# Side-chain swaps in a nanobody against a DUF2442 domain-containing protein

The target is a DUF2442 domain-containing protein from the Terrabacteria group.

Target sequence: MTISTSSDALAHPRAATVTVEASSLRVAVEDGREISVPLAWFDWLAKATDDQRRDFTLIGGGAGIWWEALDDGISVPRLFGLPEDI

Starting nanobody, numbered sequentially along the chain: QVQLVESGGGLVQAGGSLRLSCVVSGSTISGKAAGWYRQAPGKQRELVAAISSDGTTKYVDSVKGRFTISKDNAKKTVYLQMNSLKPEDTADYFCNLNVGRGTGLDVWGQGTQVTVSS

Backbone model:
Amino acid sequence: MTISTSSDALAHPRAATVTVEASSLRVAVEDGREISVPLAWFDWLAKATDDQRRDFTLIGGGAGIWWEALDDGISVPRLFGLPEDI
Amino acid sequence: QVQLVESGGGLVQAGGSLRLSCVVSGSTISGKAAGWYRQAPGKQRELVAAISSDGTTKYVDSVKGRFTISKDNAKKTVYLQMNSLKPEDTADYFCNLNVGRGTGLDVWGQGTQVTVSS
Repeated sequence: MTISTSSDALAHPRAATVTVEASSLRVAVEDGREISVPLAWFDWLAKATDDQRRDFTLIGGGAGIWWEALDDGISVPRLFGLPEDI
Repeated sequence: QVQLVESGGGLVQAGGSLRLSCVVSGSTISGKAAGWYRQAPGKQRELVAAISSDGTTKYVDSVKGRFTISKDNAKKTVYLQMNSLKPEDTADYFCNLNVGRGTGLDVWGQGTQVTVSS
């Protein structure tokens, strides 16, 4: 486990792994935090097939999770209630 | 992968015109907010022009009447037409696109330099 404890890293979370579960999305962040959110929070994702849900990429070095086939994505900082990176 | 690539910058004399282009790959642009920002050396990046998801445009006062933002959804390209250029317009110009619908997920280009000589 790489340890980063800088206040800058905590304010700018970057996804290390993203796991699509049956009804939730689990995001492990490089700083050691983890969050799980319901898929139902994102209507476009909840309507998608299992294959579509799993077909994502990380953008902005992990600041965003992007589903190109769905033409939509999720801001990792916004999951933690933080401003999106600039 | 979402990428924004700016082009069209360069050296131009005061009073001249340039058209900046921002080509988007990996995302559509229809119904998504886009903007042009600029940053001069030693200054903070500032908004120049924006086009909202519903097509409404806005401009910083110093460029109103001179600059026009537009987009071509089919070509996935955002434009900035810059007329009557002044030396104070000299800056690095960056394209921005909000790719997440209602989530505030922004993607930025690498920038294109505009230099206006007196």

All structures and binding effects described here are predicted by computation, and none has been measured experimentally.

## 1. Candidate p.Ser27His

With p.Ser27His in CDR1, the modelled interface deteriorates relative to the starting design, which remains the reference. The binder's Ser27 rests against target Trp66, whereas the histidine variant cannot be placed on the target with confidence. An imidazole ring may be too bulky for the space beside the indole.

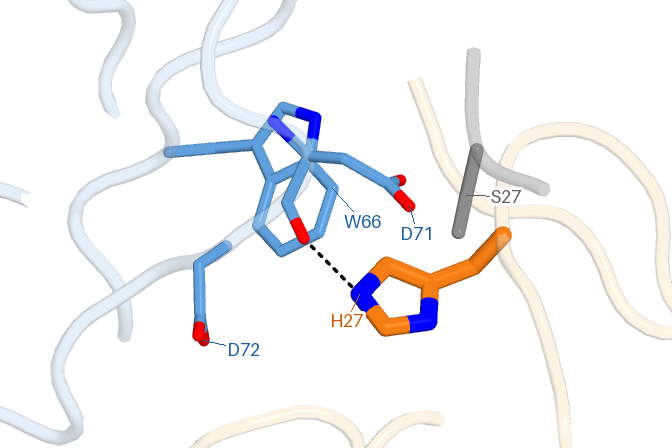
The p.Ser27His swap near target Trp66, Asp71 and Asp72, with the old side chain in gray, the new one in orange and target residues in blue. These views use one predicted model apiece and draw its polar contacts as dashes; the text goes by what most predictions agree on, which may be fewer bonds.

## 2. Candidate p.Ser27Asn

The swap p.Ser27Asn also brings a predicted loss. Asparagine is polar like serine and smaller than histidine, yet no reliable pose emerges to replace the serine's contact with target Trp66. Both replacements enlarge the side chain, which suggests limited room at this position. Ser27 stays.

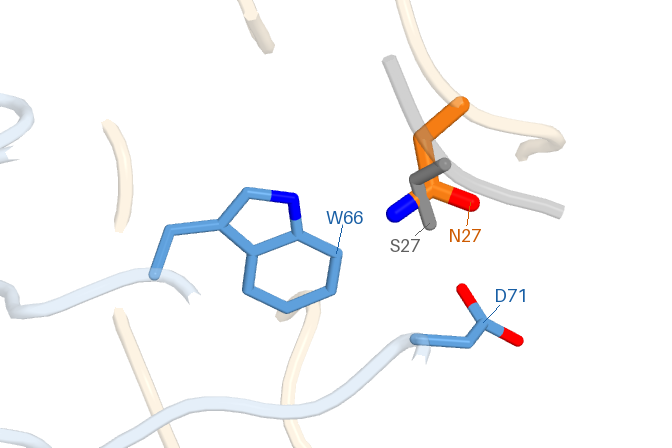
The p.Ser27Asn swap beside target Trp66 and Asp71.

## 3. Candidate p.Asp106Arg

In CDR3, p.Asp106Arg is computed to be favorable and becomes the reference. The binder's Asp106 lies against target Glu84 and makes a backbone hydrogen bond to it, but this brings two negative charges together. Arginine keeps the packing and forms a salt bridge in place of the hydrogen bond. Turning repulsion into attraction is the likely source of the gain.

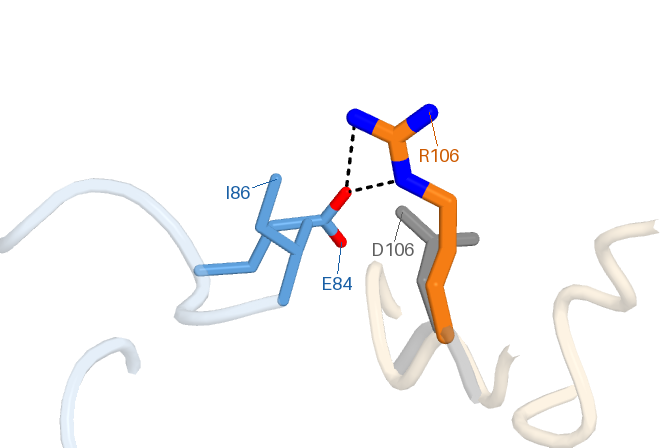
The p.Asp106Arg swap with target Glu84 and Ile86.

## 4. Candidate p.Ala33Pro/p.Asn98Asp/p.Arg106Ser

Together, p.Ala33Pro/p.Asn98Asp/p.Arg106Ser leave the modelled interface essentially unchanged, and the reference is kept. Position 33 in CDR1 has no persistent target contact with either residue. In CDR3, Asn98 has none either, but Asp98 puts a negative charge near target Glu84, while Ser106 trades the salt bridge to that glutamate for a hydrogen bond. The binder's Arg101 also loses its packing and backbone hydrogen bond with target Asp72. These changes look costly, so the contacts do not explain the level result.

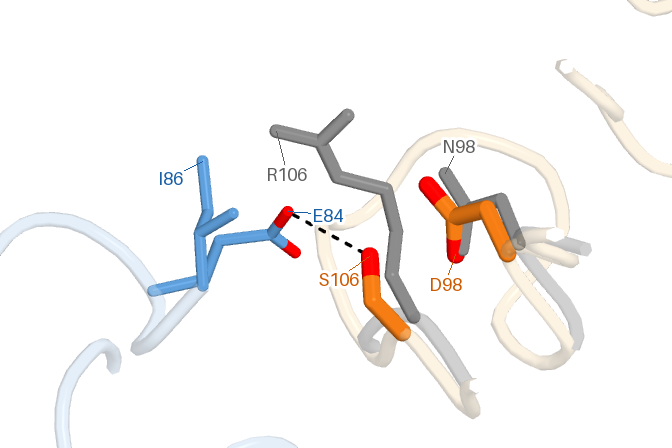
The p.Arg106Ser and p.Asn98Asp swaps near target Glu84 and Ile86.

## 5. Candidate p.Thr103Trp

A predicted gain follows from p.Thr103Trp in CDR3, and the swap is carried forward. Threonine only grazes target Gly73 and Arg78. Tryptophan lies against target Trp41, Phe42, Ile74, Arg78 and Leu79, and the backbones of binder residues 103 and 104 both hydrogen-bond to the backbone of target Ser75. The indole probably fills a largely hydrophobic patch that threonine cannot cover, outweighing the loss of a backbone hydrogen bond from binder Gly26 to target Trp66.

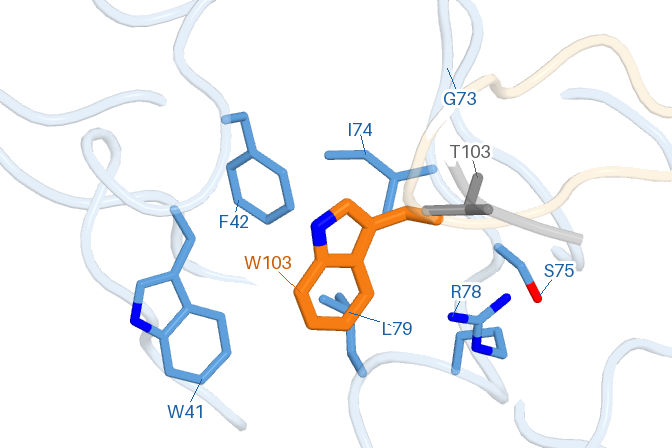
The p.Thr103Trp swap among target Trp41, Phe42, Ile74, Ser75, Arg78 and Leu79.

## 6. Candidate p.Gly26Lys/p.Gly100Gln/p.Arg101Thr

The modelled interface improves with p.Gly26Lys/p.Gly100Gln/p.Arg101Thr, and all three enter the reference. In CDR1, Lys26 packs against target Glu68, which glycine hardly reaches. In CDR3, Gln100 has no lasting contact, where glycine brushed target Asp72 and Gly73. Thr101 gives up the arginine's salt bridges to target Asp71 and Asp72, but hydrogen-bonds to Asp72 and, through its backbone, to target Trp44.

Elsewhere, binder Ser27 gains a hydrogen bond to target Asp71, and framework Gln1 and Arg45 meet target Ile59 and Ile86, respectively. Gln1 loses its bond to target Glu68, and binder Trp103 its contacts with target Ile74 and Ser75. The binder appears to settle differently, and no single swap can be credited.

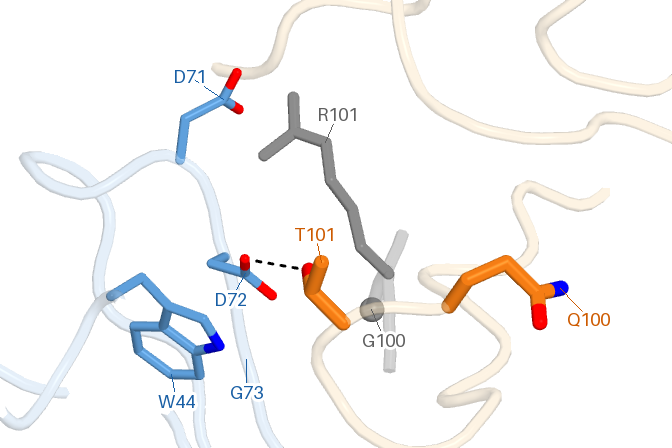
The p.Arg101Thr and p.Gly100Gln swaps with target Trp44, Asp71, Asp72 and Gly73.

## 7. Candidate p.Thr56Ser/p.Val99Ile/p.Arg106Ser

The combination p.Thr56Ser/p.Val99Ile/p.Arg106Ser produces a large predicted loss and is not retained. In the reference, Thr56 in CDR2 has no stable contact, Val99 in CDR3 lies on target Trp66, and Arg106 packs against target Glu84 and Ile86, with a backbone hydrogen bond to the glutamate. The variant's pose is uncertain. The two CDR3 swaps are the likelier causes because they alter contacting residues, but their effects cannot be separated.

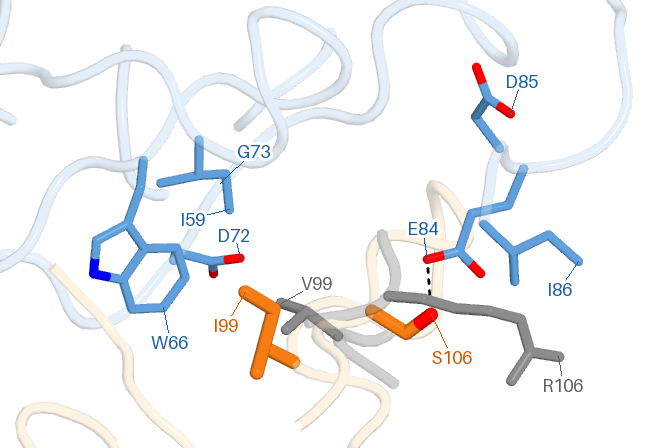
The p.Val99Ile and p.Arg106Ser swaps near target Trp66, Asp72, Glu84 and Ile86.

## 8. Candidate p.Ser27Asn/p.Leu105Lys/p.Arg106His

For p.Ser27Asn/p.Leu105Lys/p.Arg106His, the computed effect is strongly unfavorable, so the reference stands. No dependable pose is found. The swaps remove the binder's serine beside target Trp66 and Asp71, its arginine against target Glu84 and Ile86, and the CDR3 leucine that covers target Trp66, Gly73, Ile74 and Ser75. Asn27 is already unfavorable alone, and a lysine charge on a mostly nonpolar surface could add to the cost.

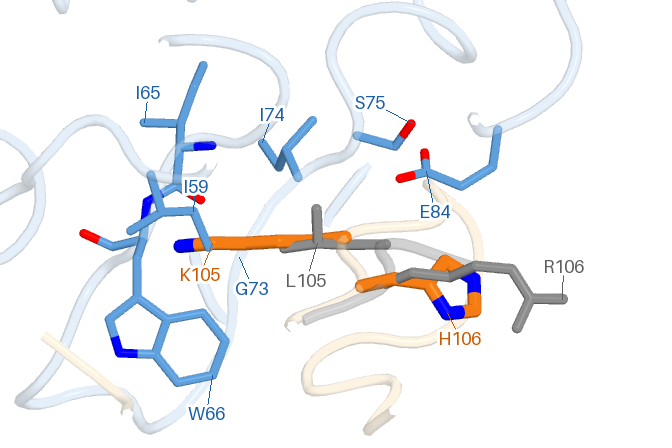
The p.Leu105Lys and p.Arg106His swaps, with the variant laid onto the reference pose, near target Trp66, Gly73, Ile74, Ser75 and Glu84.

## 9. Candidate p.Val99Tyr

On its own, p.Val99Tyr is computed to be roughly neutral, and valine remains in the reference. Tyrosine preserves the valine's packing on target Trp66 and extends to target Asp72, but binder Leu105 no longer touches Trp66. The added and lost contacts may simply offset each other.

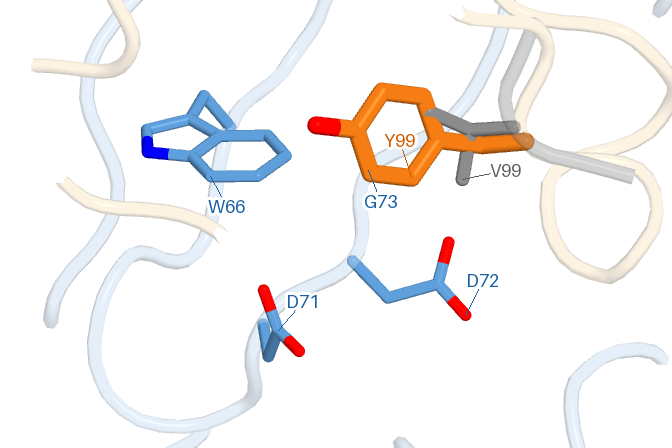
The p.Val99Tyr swap with target Trp66, Asp71, Asp72 and Gly73.

## 10. Candidate p.Lys32Arg/p.Val99Tyr/p.Thr101Arg

The set p.Lys32Arg/p.Val99Tyr/p.Thr101Arg yields a predicted gain and becomes the reference. In CDR1, Arg32 reproduces the lysine's salt bridge to target Asp71 and its hydrogen bond to that residue's backbone. Tyr99 again spans target Trp66 and Asp72. The restored Arg101 keeps the threonine's backbone hydrogen bond to target Trp44, adds packing on that ring, and replaces the hydrogen bond to Asp72 with a salt bridge.

Binder Gln1 regains its backbone bond to target Glu68, while binder Thr28 and Leu105 lose packing on target Asp71 and Trp66, respectively. Since Tyr99 alone changes little, the gain probably involves one or both arginines, whose charge suits these aspartates. Neither is tested in isolation.

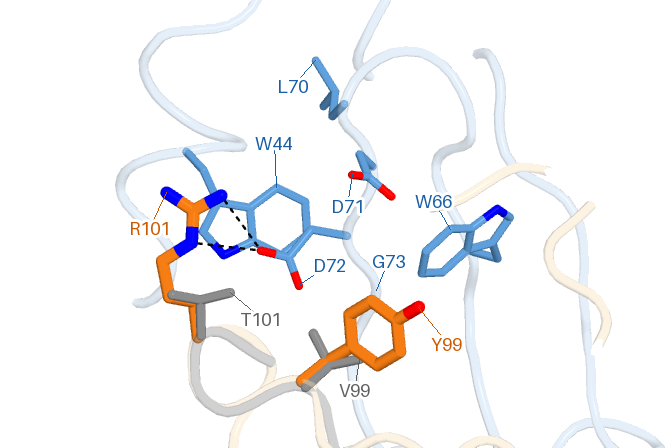
The p.Thr101Arg and p.Val99Tyr swaps with target Trp44, Trp66, Asp71 and Asp72.

## 11. Candidate p.Gly104Pro

The modelled interface deteriorates sharply with p.Gly104Pro in CDR3, and the swap is dropped. Glycine makes only glancing contact with target Glu84, and proline is similarly marginal against target Ser75, Arg78 and Glu84. Binder Arg106 gains a backbone hydrogen bond to Glu84, but the main-chain bond between binder Gly102 and target Ser75 disappears. The loop may need a conformation at position 104 that proline's ring prevents.

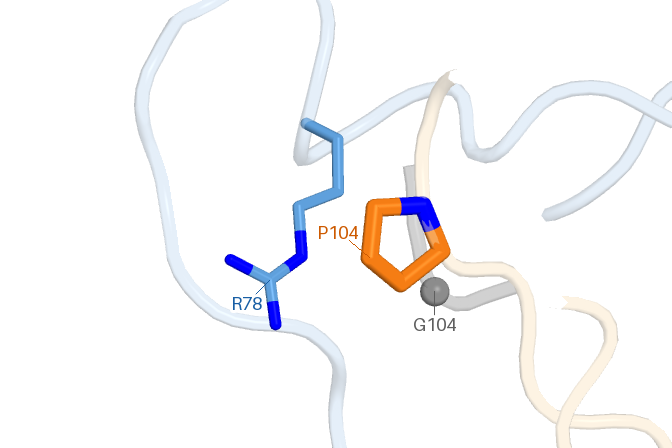
The p.Gly104Pro swap near target Arg78.

## 12. Candidate p.Arg32Leu/p.Tyr99Phe/p.Gly102Phe

A large predicted loss accompanies p.Arg32Leu/p.Tyr99Phe/p.Gly102Phe, leaving the reference as it is. The complex is no longer modelled with confidence. Leucine cannot make the arginine's salt bridge to target Asp71, Phe99 lacks the hydroxyl of the tyrosine lying on target Trp66 and Asp72, and Phe102 adds a ring where the binder's backbone bonds to target Ser75. Any of these could contribute.

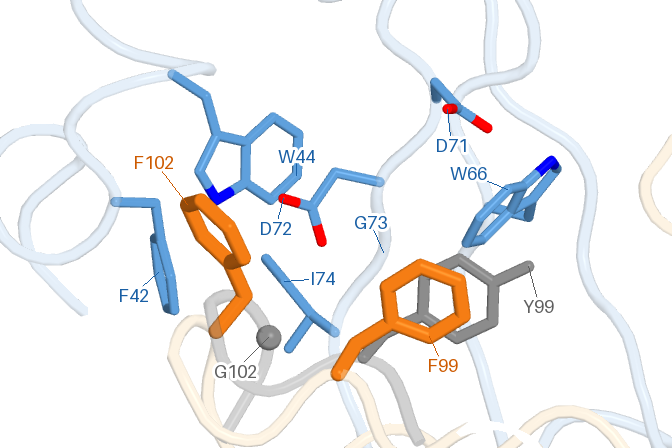
The p.Gly102Phe and p.Tyr99Phe swaps near target Phe42, Trp44, Trp66, Asp72 and Ile74.

## 13. Candidate p.Gly104Arg

The swap p.Gly104Arg is computed to be highly unfavorable, and glycine is kept. Because the glycine just reaches target Glu84, a positive side chain might seem suitable, but the variant has no well-defined pose. As with proline, the problem may be a lack of room or the loss of glycine's backbone freedom.

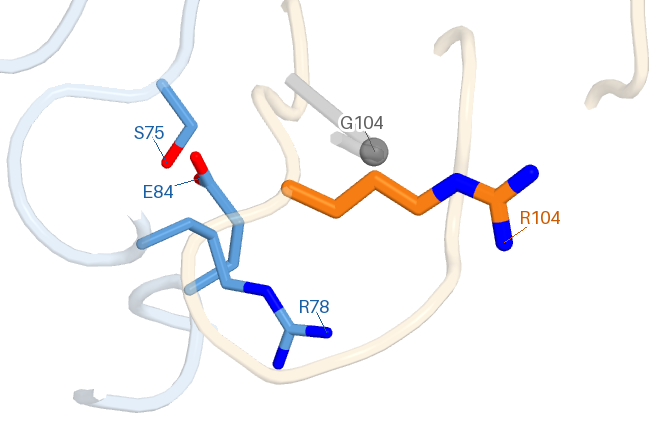
The p.Gly104Arg swap, with the variant laid onto the reference pose, near target Ser75, Arg78 and Glu84.

## 14. Candidate p.Arg106Ser

Made alone, p.Arg106Ser causes a substantial predicted loss and is not adopted. In this reference, the arginine packs against target Glu84 without a salt bridge. Serine hydrogen-bonds to the glutamate through both backbone and side chain, but the packing is lost, as is the salt bridge from binder Arg101 to target Asp72.

Arg101 also loses contacts with Asp72 in candidate 4, so residue 106 may help position the loop. That candidate is neutral overall, however, which suggests that the cost of serine depends on the surrounding sequence.

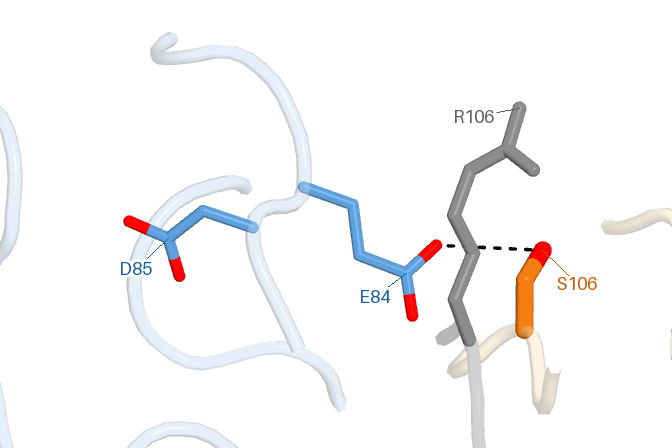
The p.Arg106Ser swap beside target Glu84 and Asp85.

## 15. Candidate p.Gly104Thr

With p.Gly104Thr, the modelled interface deteriorates markedly, and the reference is unchanged. No trustworthy pose is obtained, although the glycine's only contact is a faint one with target Glu84. Cyclic, long charged and small polar residues all give large losses here, so glycine probably serves the shape of the loop.

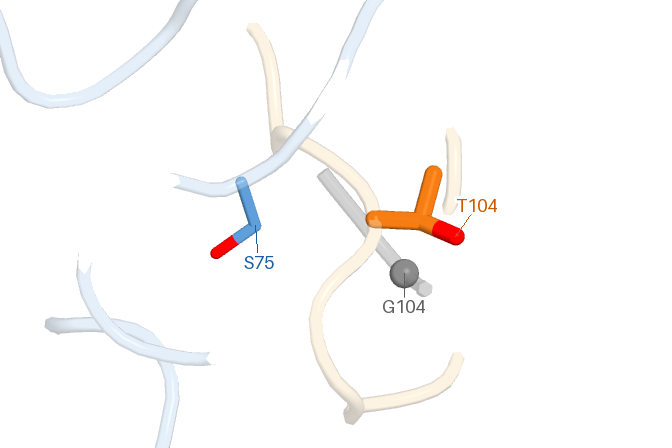
The p.Gly104Thr swap, with the variant laid onto the reference pose, near target Ser75.

## 16. Candidate p.Thr28Ser/p.Arg32Tyr/p.Val107Leu

The computed effect of p.Thr28Ser/p.Arg32Tyr/p.Val107Leu is strongly unfavorable, and none of the swaps is kept. In the reference, Thr28 in CDR1 hydrogen-bonds to target Asp71 through backbone and side chain, Arg32 forms a salt bridge to the same residue, and Val107 in CDR3 skims target Ile59. The variant's placement is unresolved. Serine retains a hydroxyl, whereas tyrosine removes the charge, making position 32 a plausible but unproven cause.

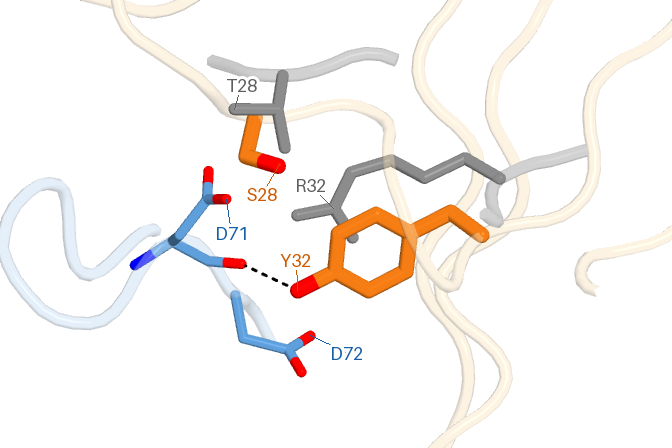
The p.Arg32Tyr and p.Thr28Ser swaps with target Asp71 and Asp72.

## 17. Candidate p.Tyr99Leu

The swap p.Tyr99Leu results in a large predicted loss, so tyrosine stays. Tyr99 lies against target Trp66 and Asp72, while the leucine variant cannot be positioned reliably. Valine and tyrosine perform similarly in an earlier reference, so neither size nor aromaticity alone accounts for this. Leucine's shape may fit poorly, but the contacts do not settle the question.

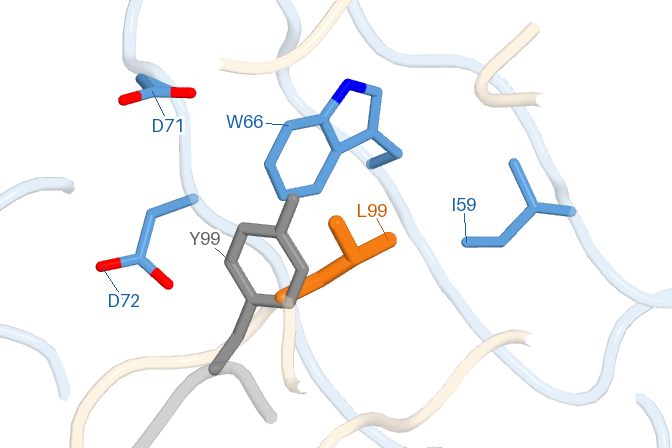
The p.Tyr99Leu swap near target Ile59, Trp66, Asp71 and Asp72.

## What the predictions favor

Candidate 10 is the best design overall, with a confidently modelled interface and a large predicted gain over the start. Its net swaps are p.Gly26Lys/p.Lys32Arg/p.Val99Tyr/p.Gly100Gln/p.Thr103Trp/p.Asp106Arg.

Final nanobody: QVQLVESGGGLVQAGGSLRLSCVVSKSTISGRAAGWYRQAPGKQRELVAAISSDGTTKYVDSVKGRFTISKDNAKKTVYLQMNSLKPEDTADYFCNLNYQRGWGLRVWGQGTQVTVSS

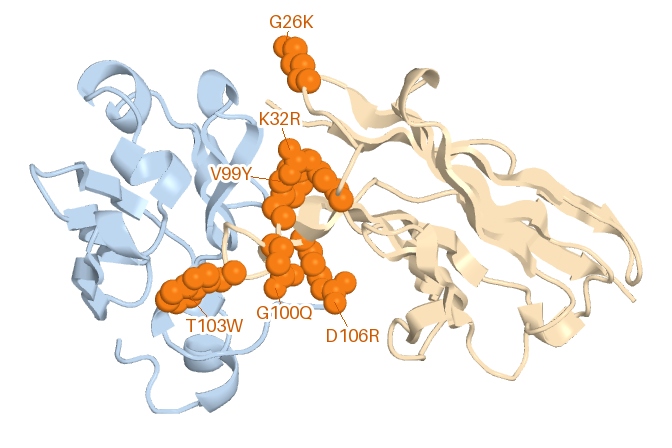
The final complex, with the target in pale blue, the binder in pale orange and side chains that differ from the start as orange spheres.

The predictions favor a large aromatic residue at binder position 103, covering target Trp41, Phe42, Arg78 and Leu79, and arginine at 106, against target Glu84. Each gives a predicted gain as a single swap.

They also favor positive and hydrogen-bonding groups facing the target's other acidic residues, although much of this evidence comes from combined swaps. Binder Ser27, Thr28 and Arg32 converge on target Asp71, binder Arg101 joins target Asp72 and Trp44, and binder Lys26 lies against target Glu68. Further packing comes from binder Val2 and Tyr99 on target Trp66, binder Leu105 along target residues 73 to 75, and framework Tyr37, Arg45 and Trp108 around target Ile86.

On the binder, the models argue against enlarging Ser27, placing leucine at 99, replacing Gly104, or using aspartate or, in the final context, serine at 106. More tentatively, they favor keeping a positive charge at 32, a nonpolar side chain at 105, and glycine at 102, whose backbone pairs with target Ser75.